# Minibinder design review: putative pre-16S rRNA nuclease

Target, a putative pre-16S rRNA nuclease from Actinomycetaceae: MRSGVRIAVDVGGVRVGVAKTDSAGILATPVGTFQRGRNDLDAVVELVKNNDVLEVYVGLPKNMDGTEGKTARDARKWARWISRRIAPVEVRLIDERLTTVSAHRQLHEAGRRENSHRTVVDQVSAVIILENAMDFERNTGRTPGIALNGECND

Starting 64-residue minibinder: MNPFEGLTGEERRKEAMKQALDVEMKKTLRAYMRAKRDGSPKSVSDAHFMRLIDLVMQWDELSQ

Modelled complex:
């Protein structure tokens, strides 16, 4: 395992959920939930400033057939914005189909009353994305996710 | 690193509870990942996901 803190981000339309690891990448814990277009980017910038961060992972919510809709394009756009703010810390994309986070979030909302707990679901989603990335690195020795390519048509 | 250094009695109690929550979240997250990897019935991973929600809610309350 490479040394350094990892951060994962679950980018939603209204809120952004954030989780981080320890410097050894062993334990994924929640950081918080932040409002899109307000403190979301700044919160991650602050984490990068205050920790020895190796990489940031942004969830990529593809459709189950592998195509990318508006939500995936929004996540790629957010990833580009944070990448410019935190360079040279690398930003990578994690295919959320591999985490099944979206399916479990839908299950939770359908089966529970929760509105006061939506921020918790965002944080759990980020933690799961992060643990999937760490599990991949532990099992393969390779860097999780795919590299952020610059071009994304809106 | 002493997580209790400079803390009041109440702050020490909250930090101790957060440490216990860390342990439980790690166990639950690994159980979730294991259930998914091993192809366990979805009810098993669903239960772990709901457990994670409960643990993170407690964590969030302690961080306020």

The site is mostly helical. One target stretch presents T99, T100, H104 and H108, and another runs from H117 through the nonpolar V120, V124, V127 and I128 to the acidic E131 and D135. Target residues I26 to P30 form a loop and strand alongside. The binder covers this surface with two helices.

All structures and binding outcomes here are computed predictions, with none measured by experiment. Each round mutates the reference, meaning the best design so far, and is compared with it.

## The rim and the first helix

Round 1 makes S45T on binder helix 2, where serine only grazes target H104. The modelled likelihood of binding is essentially unchanged, and the reference stays. Threonine finds no lasting contact, so its extra methyl group probably has nothing to rest against.

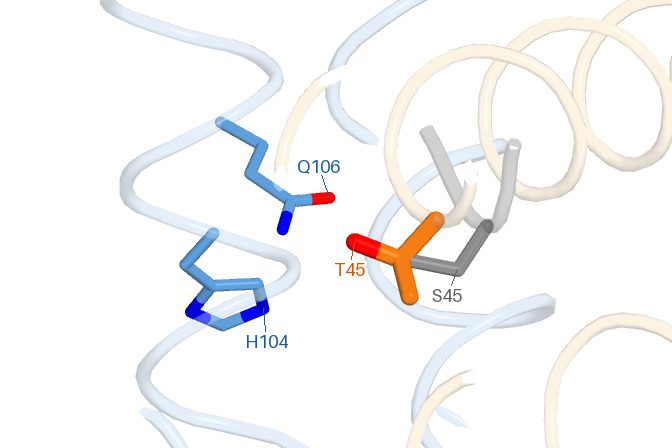
S45T beside target H104 and Q106, with the old side chain gray, the new one orange and target residues blue. Only one of the repeated predictions is pictured each time, with dashes for its possible hydrogen bonds; a bond that most other predictions lack is treated as absent in the text.

Round 2 combines L29Y/M33T/S45T. On helix 1, L29 lies against target V127, I128 and E131, and M33 against target E131, N132 and D135, while S45 skirts target H104. The model finds this variant less likely to bind. It cannot place the binder reliably, leaving the new contacts unknown. Crowding by tyrosine or the loss of methionine's reach could be responsible.

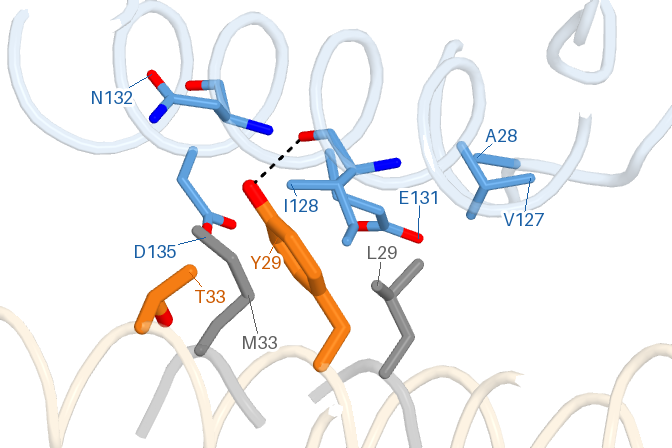
L29Y/M33T with target V127, I128, E131, N132 and D135.

Round 3 tries K36V, replacing a helix 1 lysine that rests on target T100. By the model, binding becomes far more likely, and this variant is the new reference. Valine still touches T100. Binder D46 gains packing against target H104 and a hydrogen bond to target H108, while binder Y32, M33 and I53 lose contacts with target H104, E131 and V124, respectively. A compact, uncharged side chain may sit here more easily than a flexible cation, though these exchanges do not explain the size of the gain.

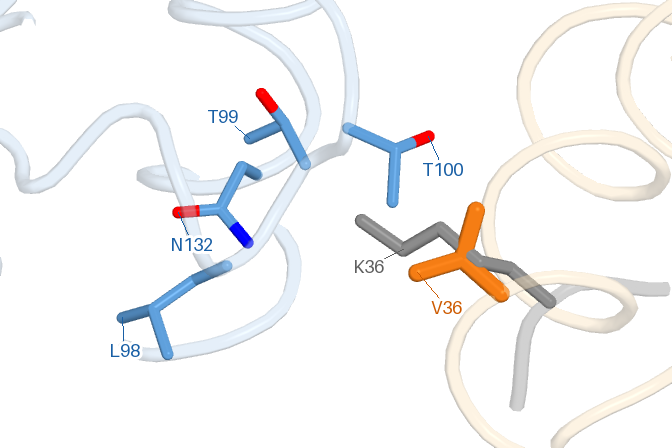
K36V with target L98, T99, T100 and N132.

## The histidines and the nonpolar centre

Round 4 introduces F49T on helix 2, where phenylalanine spans target H104, H108, V124 and I128. The variant is far less likely to bind, by the model. No dependable binding geometry emerges. Threonine is probably too short to bridge the histidines and the aliphatic surface as the ring does.

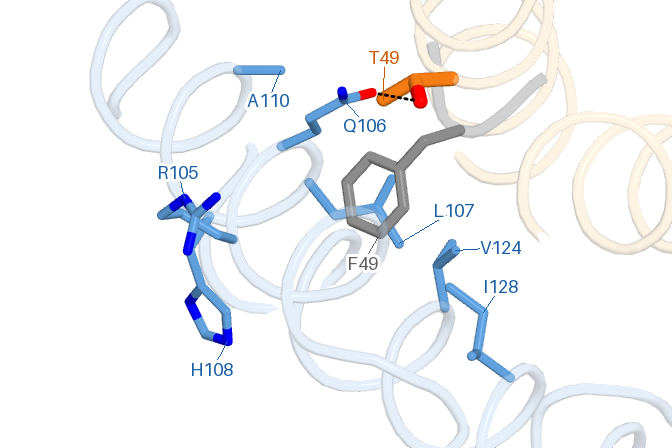
F49T with target L107, H108, V124 and I128.

Round 5 makes S45N/D46N/D60K along helix 2. All the original residues form hydrogen bonds: S45 to target H104, D46 to target H104 and H108, and D60 to target Q123. Binding is predicted to be less likely. K60 keeps its bond and N46 keeps the one to H104, but N45 merely brushes H104 and the bond to H108 disappears. Looser polar contact with the histidines may be the cost, although no mutation is isolated.

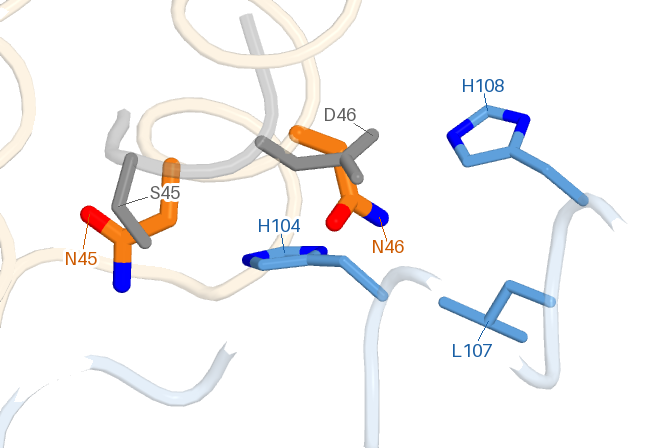
S45N/D46N with target H104, L107 and H108.

## The strand edge and the threonine pair

Round 6 tests M25S, at a helix 1 methionine lying against target P30. The computed chance of binding falls sharply. Serine makes no stable contact, and binder D22 and L29 lose touch with target L27 and V127, respectively. Methionine's long nonpolar chain seems to keep this end of the helix seated.

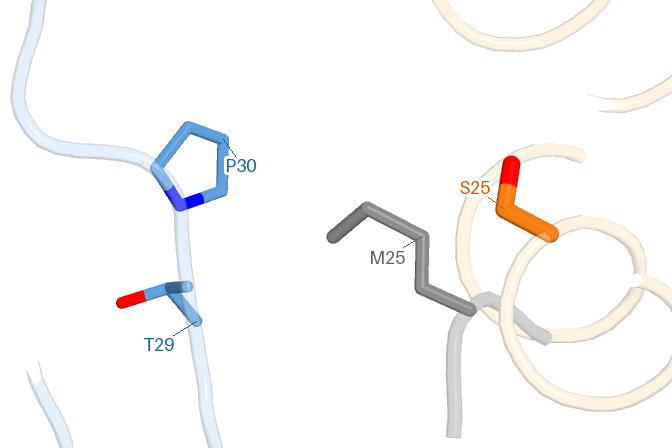
M25S with target T29 and P30.

Round 7 combines Y32M/S45Y/M57I. Y32, on helix 1, hydrogen-bonds to target T100 and the T99 backbone while leaning on target H104 and I128. On helix 2, S45 bonds to target H104 and M57 touches target V120. The model rates the combination far less likely to bind and gives no trustworthy complex. Methionine cannot replace the bonds of the tyrosine hydroxyl, a plausible cause, but bulk at position 45 or branching at 57 may contribute.

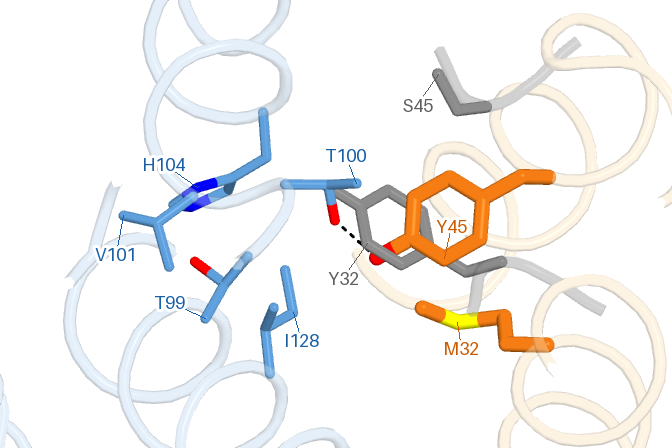
Y32M/S45Y with target T99, T100, H104 and I128.

## The patch around target V124 and I128

Round 8 makes F49S, replacing the ring that contacts target H104, H108, V124 and I128. Binding is far less likely in the model, and the binder's placement is uncertain. Like threonine, small polar serine would presumably leave the nonpolar centre uncovered.

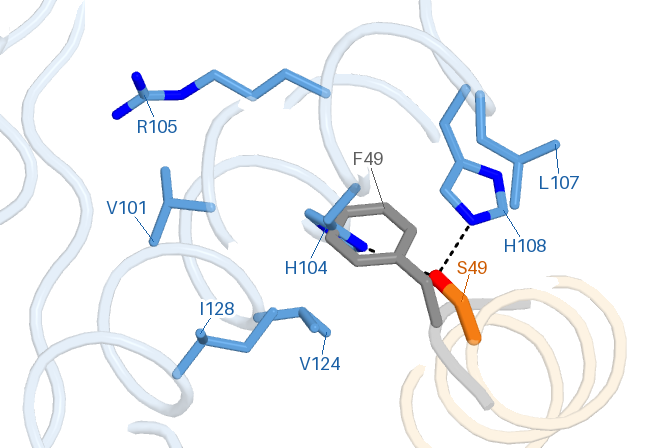
F49S with target H104, H108, V124 and I128.

Round 9 tries L52V, one turn along helix 2, where leucine meets target V124 and I128. The predicted likelihood of binding drops steeply. There is no reliable structure to inspect. Valine is nonpolar too, so its shorter reach or weaker preference for helices may be to blame.

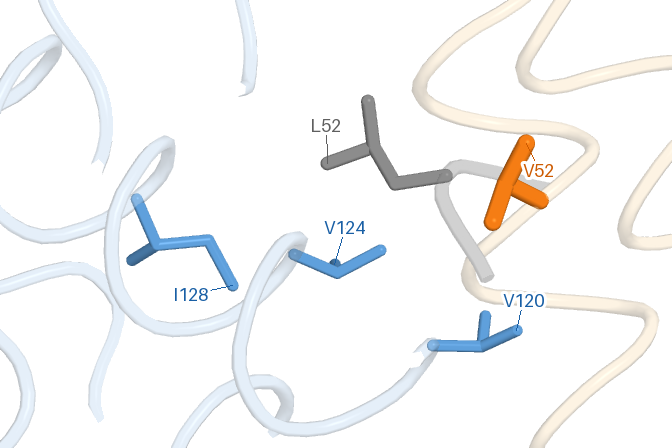
L52V with target V120, V124 and I128.

Round 10 introduces F49I, again at the phenylalanine between the target histidines and target V124 and I128. The model judges it far less likely to bind. The binder shifts, isoleucine touches target A103 and I128, and binder Y32 and S45 lose contacts with target H104. Together with the threonine and serine variants, this suggests that the position needs the ring's size and flat shape as well as hydrophobicity.

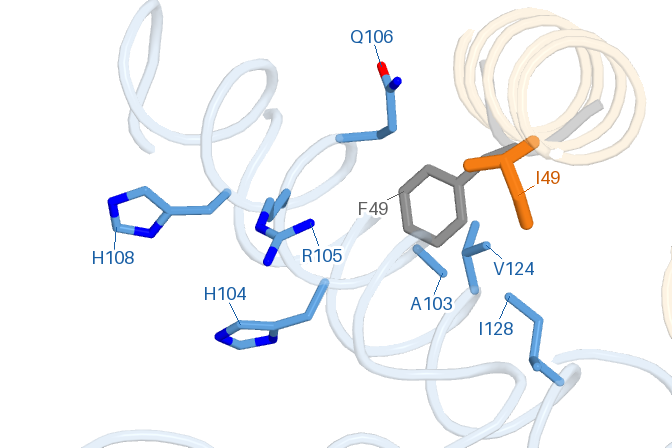
F49I with target A103, H104, H108, V124 and I128.

Round 11 tests V56L on helix 2, where valine sits among target P30, V120, Q123 and V124. This variant comes out less likely to bind in the model. Leucine keeps the same partners, but binder D22 loses target L27 and binder W59 loses target P30. The larger side chain may prop the binder away from the strand edge.

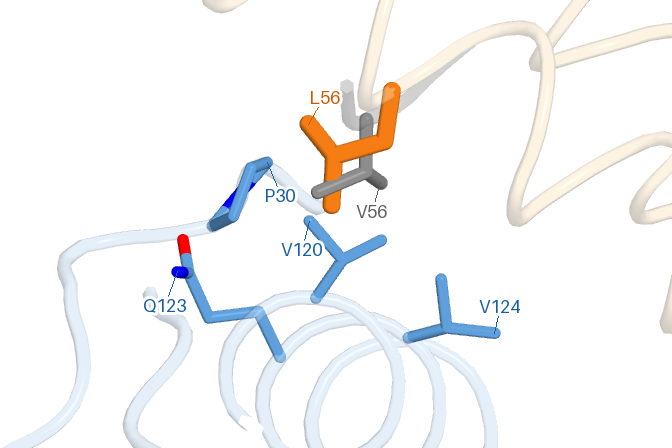
V56L with target P30, V120, Q123 and V124.

## The loop and the polar border

Round 12 makes D22Y, at a helix 1 aspartate that touches target L27. The model sees binding as about equally likely, so the K36V design remains the reference. Tyrosine rests on the same leucine, suggesting a peripheral position that accepts quite different side chains.

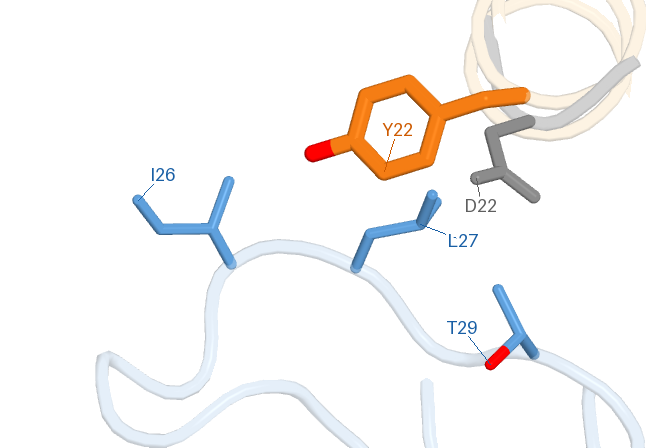
D22Y with target I26, L27 and T29.

Round 13 combines D22Y/Y32H/D46L. In the reference, D22 touches target L27, Y32 bonds to target T99 and T100, and D46 bonds to target H104 and H108. By the model, the result is less likely to bind. Y22 adds contact with target T29, H32 bonds to H104 instead of the threonines, and L46 touches H104 without hydrogen bonding. Since D22Y alone is neutral, the lost bonds at position 32, 46 or both are the likelier cause, despite a new salt bridge from binder R30 to target E131.

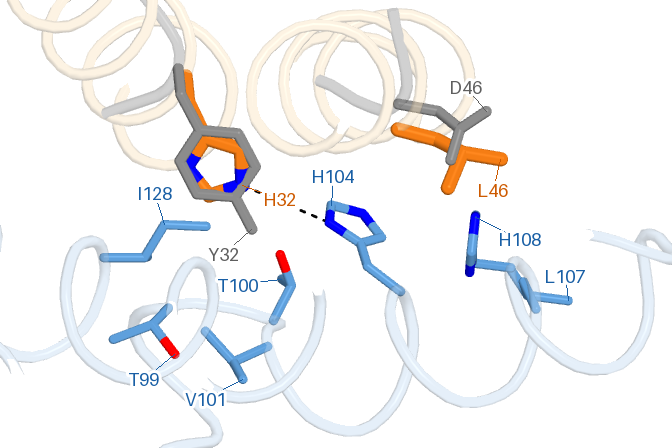
Y32H/D46L with target T99, T100, H104, H108 and I128.

Round 14 tries D60N near the end of helix 2, where aspartate hydrogen-bonds to target Q123. The variant is predicted to be more likely to bind, and the reference becomes K36V/D60N. Asparagine keeps that bond, so the contacts alone offer no explanation. A neutral amide may be cheaper to shield from water than a carboxylate.

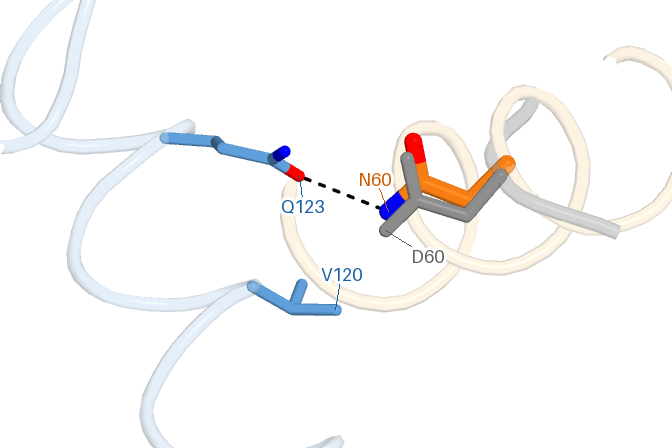
D60N with target V120 and Q123.

Round 15 makes D22Y/L29T/W59V. Binder D22 touches target L27, binder L29 lies on target V127, I128 and E131, and W59 on helix 2 covers target T29 and P30. The modelled chance of binding rises, and all three mutations join the reference. Y22 now meets target T29, binder T29 retains I128 and E131, and V59 only skims P30.

Nearby, binder M25 reaches target V127, and binder K26 gains a hydrogen bond to the target I26 backbone and a salt bridge with target E131. Binder V36 loses target T100, and binder D46 loses its bond to target H104. Smaller side chains at binder positions 29 and 59 may let helix 1 settle differently, but the credit belongs to the combination.

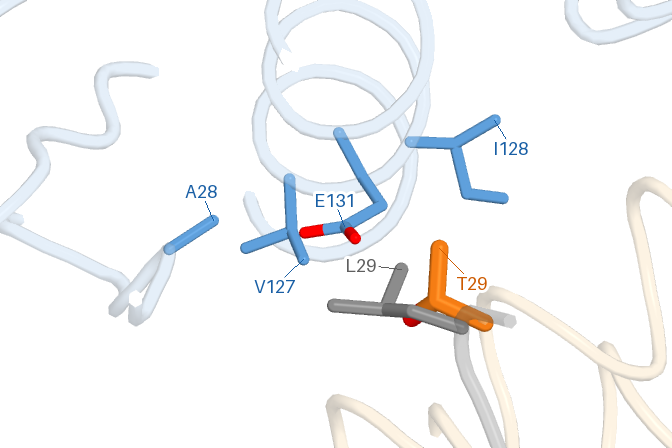
L29T with target A28, V127, I128 and E131.

Round 16 tests M50Q, at a helix 2 methionine resting on target H108. The predicted likelihood of binding hardly moves, and methionine is retained. Glutamine makes only glancing contact with H108, which suggests that packing from this position contributes little.

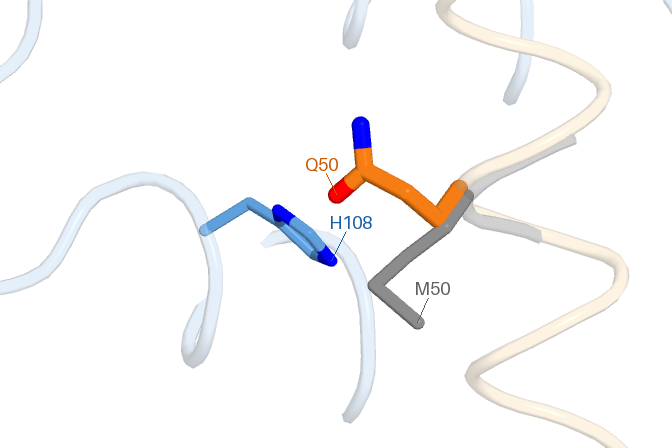
M50Q with target H108.

## The whole interface

The best design is the round 15 variant, carrying D22Y/L29T/K36V/W59V/D60N. The model places it confidently and rates it far more likely to bind than the start.

Final sequence: MNPFEGLTGEERRKEAMKQALYVEMKKTTRAYMRAVRDGSPKSVSDAHFMRLIDLVMQVNELSQ

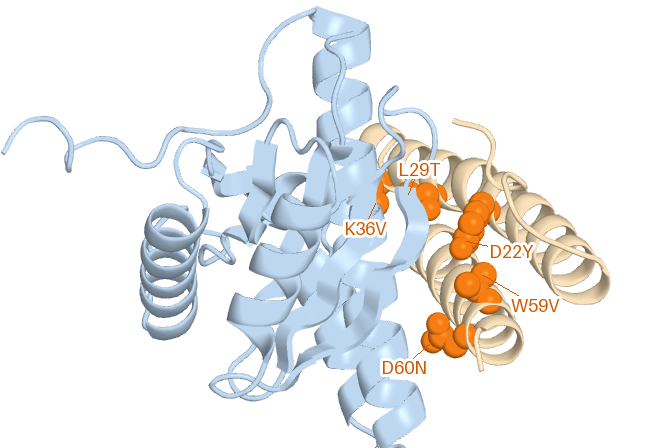
The final complex, with the target pale blue, the binder pale orange and side chains that differ from the start as orange spheres.

The predictions favor a closely fitted nonpolar centre. On the binder, that means an aromatic F49 between the target histidines and target V124 and I128, L52 reaching the same aliphatic patch, a compact V56, and a long nonpolar M25 over target P30. Shortening residue 25 or 52, or removing the ring at 49, carries a large predicted penalty, and enlarging 56 to leucine is also unfavorable.

Around that centre, the predictions favor small, nonpolar valine over lysine at binder position 36 and a neutral amide at 60, facing target Q123. They also support keeping binder Y32 bonded to target T99 and T100, and binder S45 and D46 bonded to the target histidines, although that evidence comes from combined mutations. Smaller residues at binder positions 29 and 59 are favored together, alongside Y22. Binder positions 22 and 50 appear the most open to variation, whereas changes that disturb the central packing or strip the bordering hydrogen bonds are best avoided.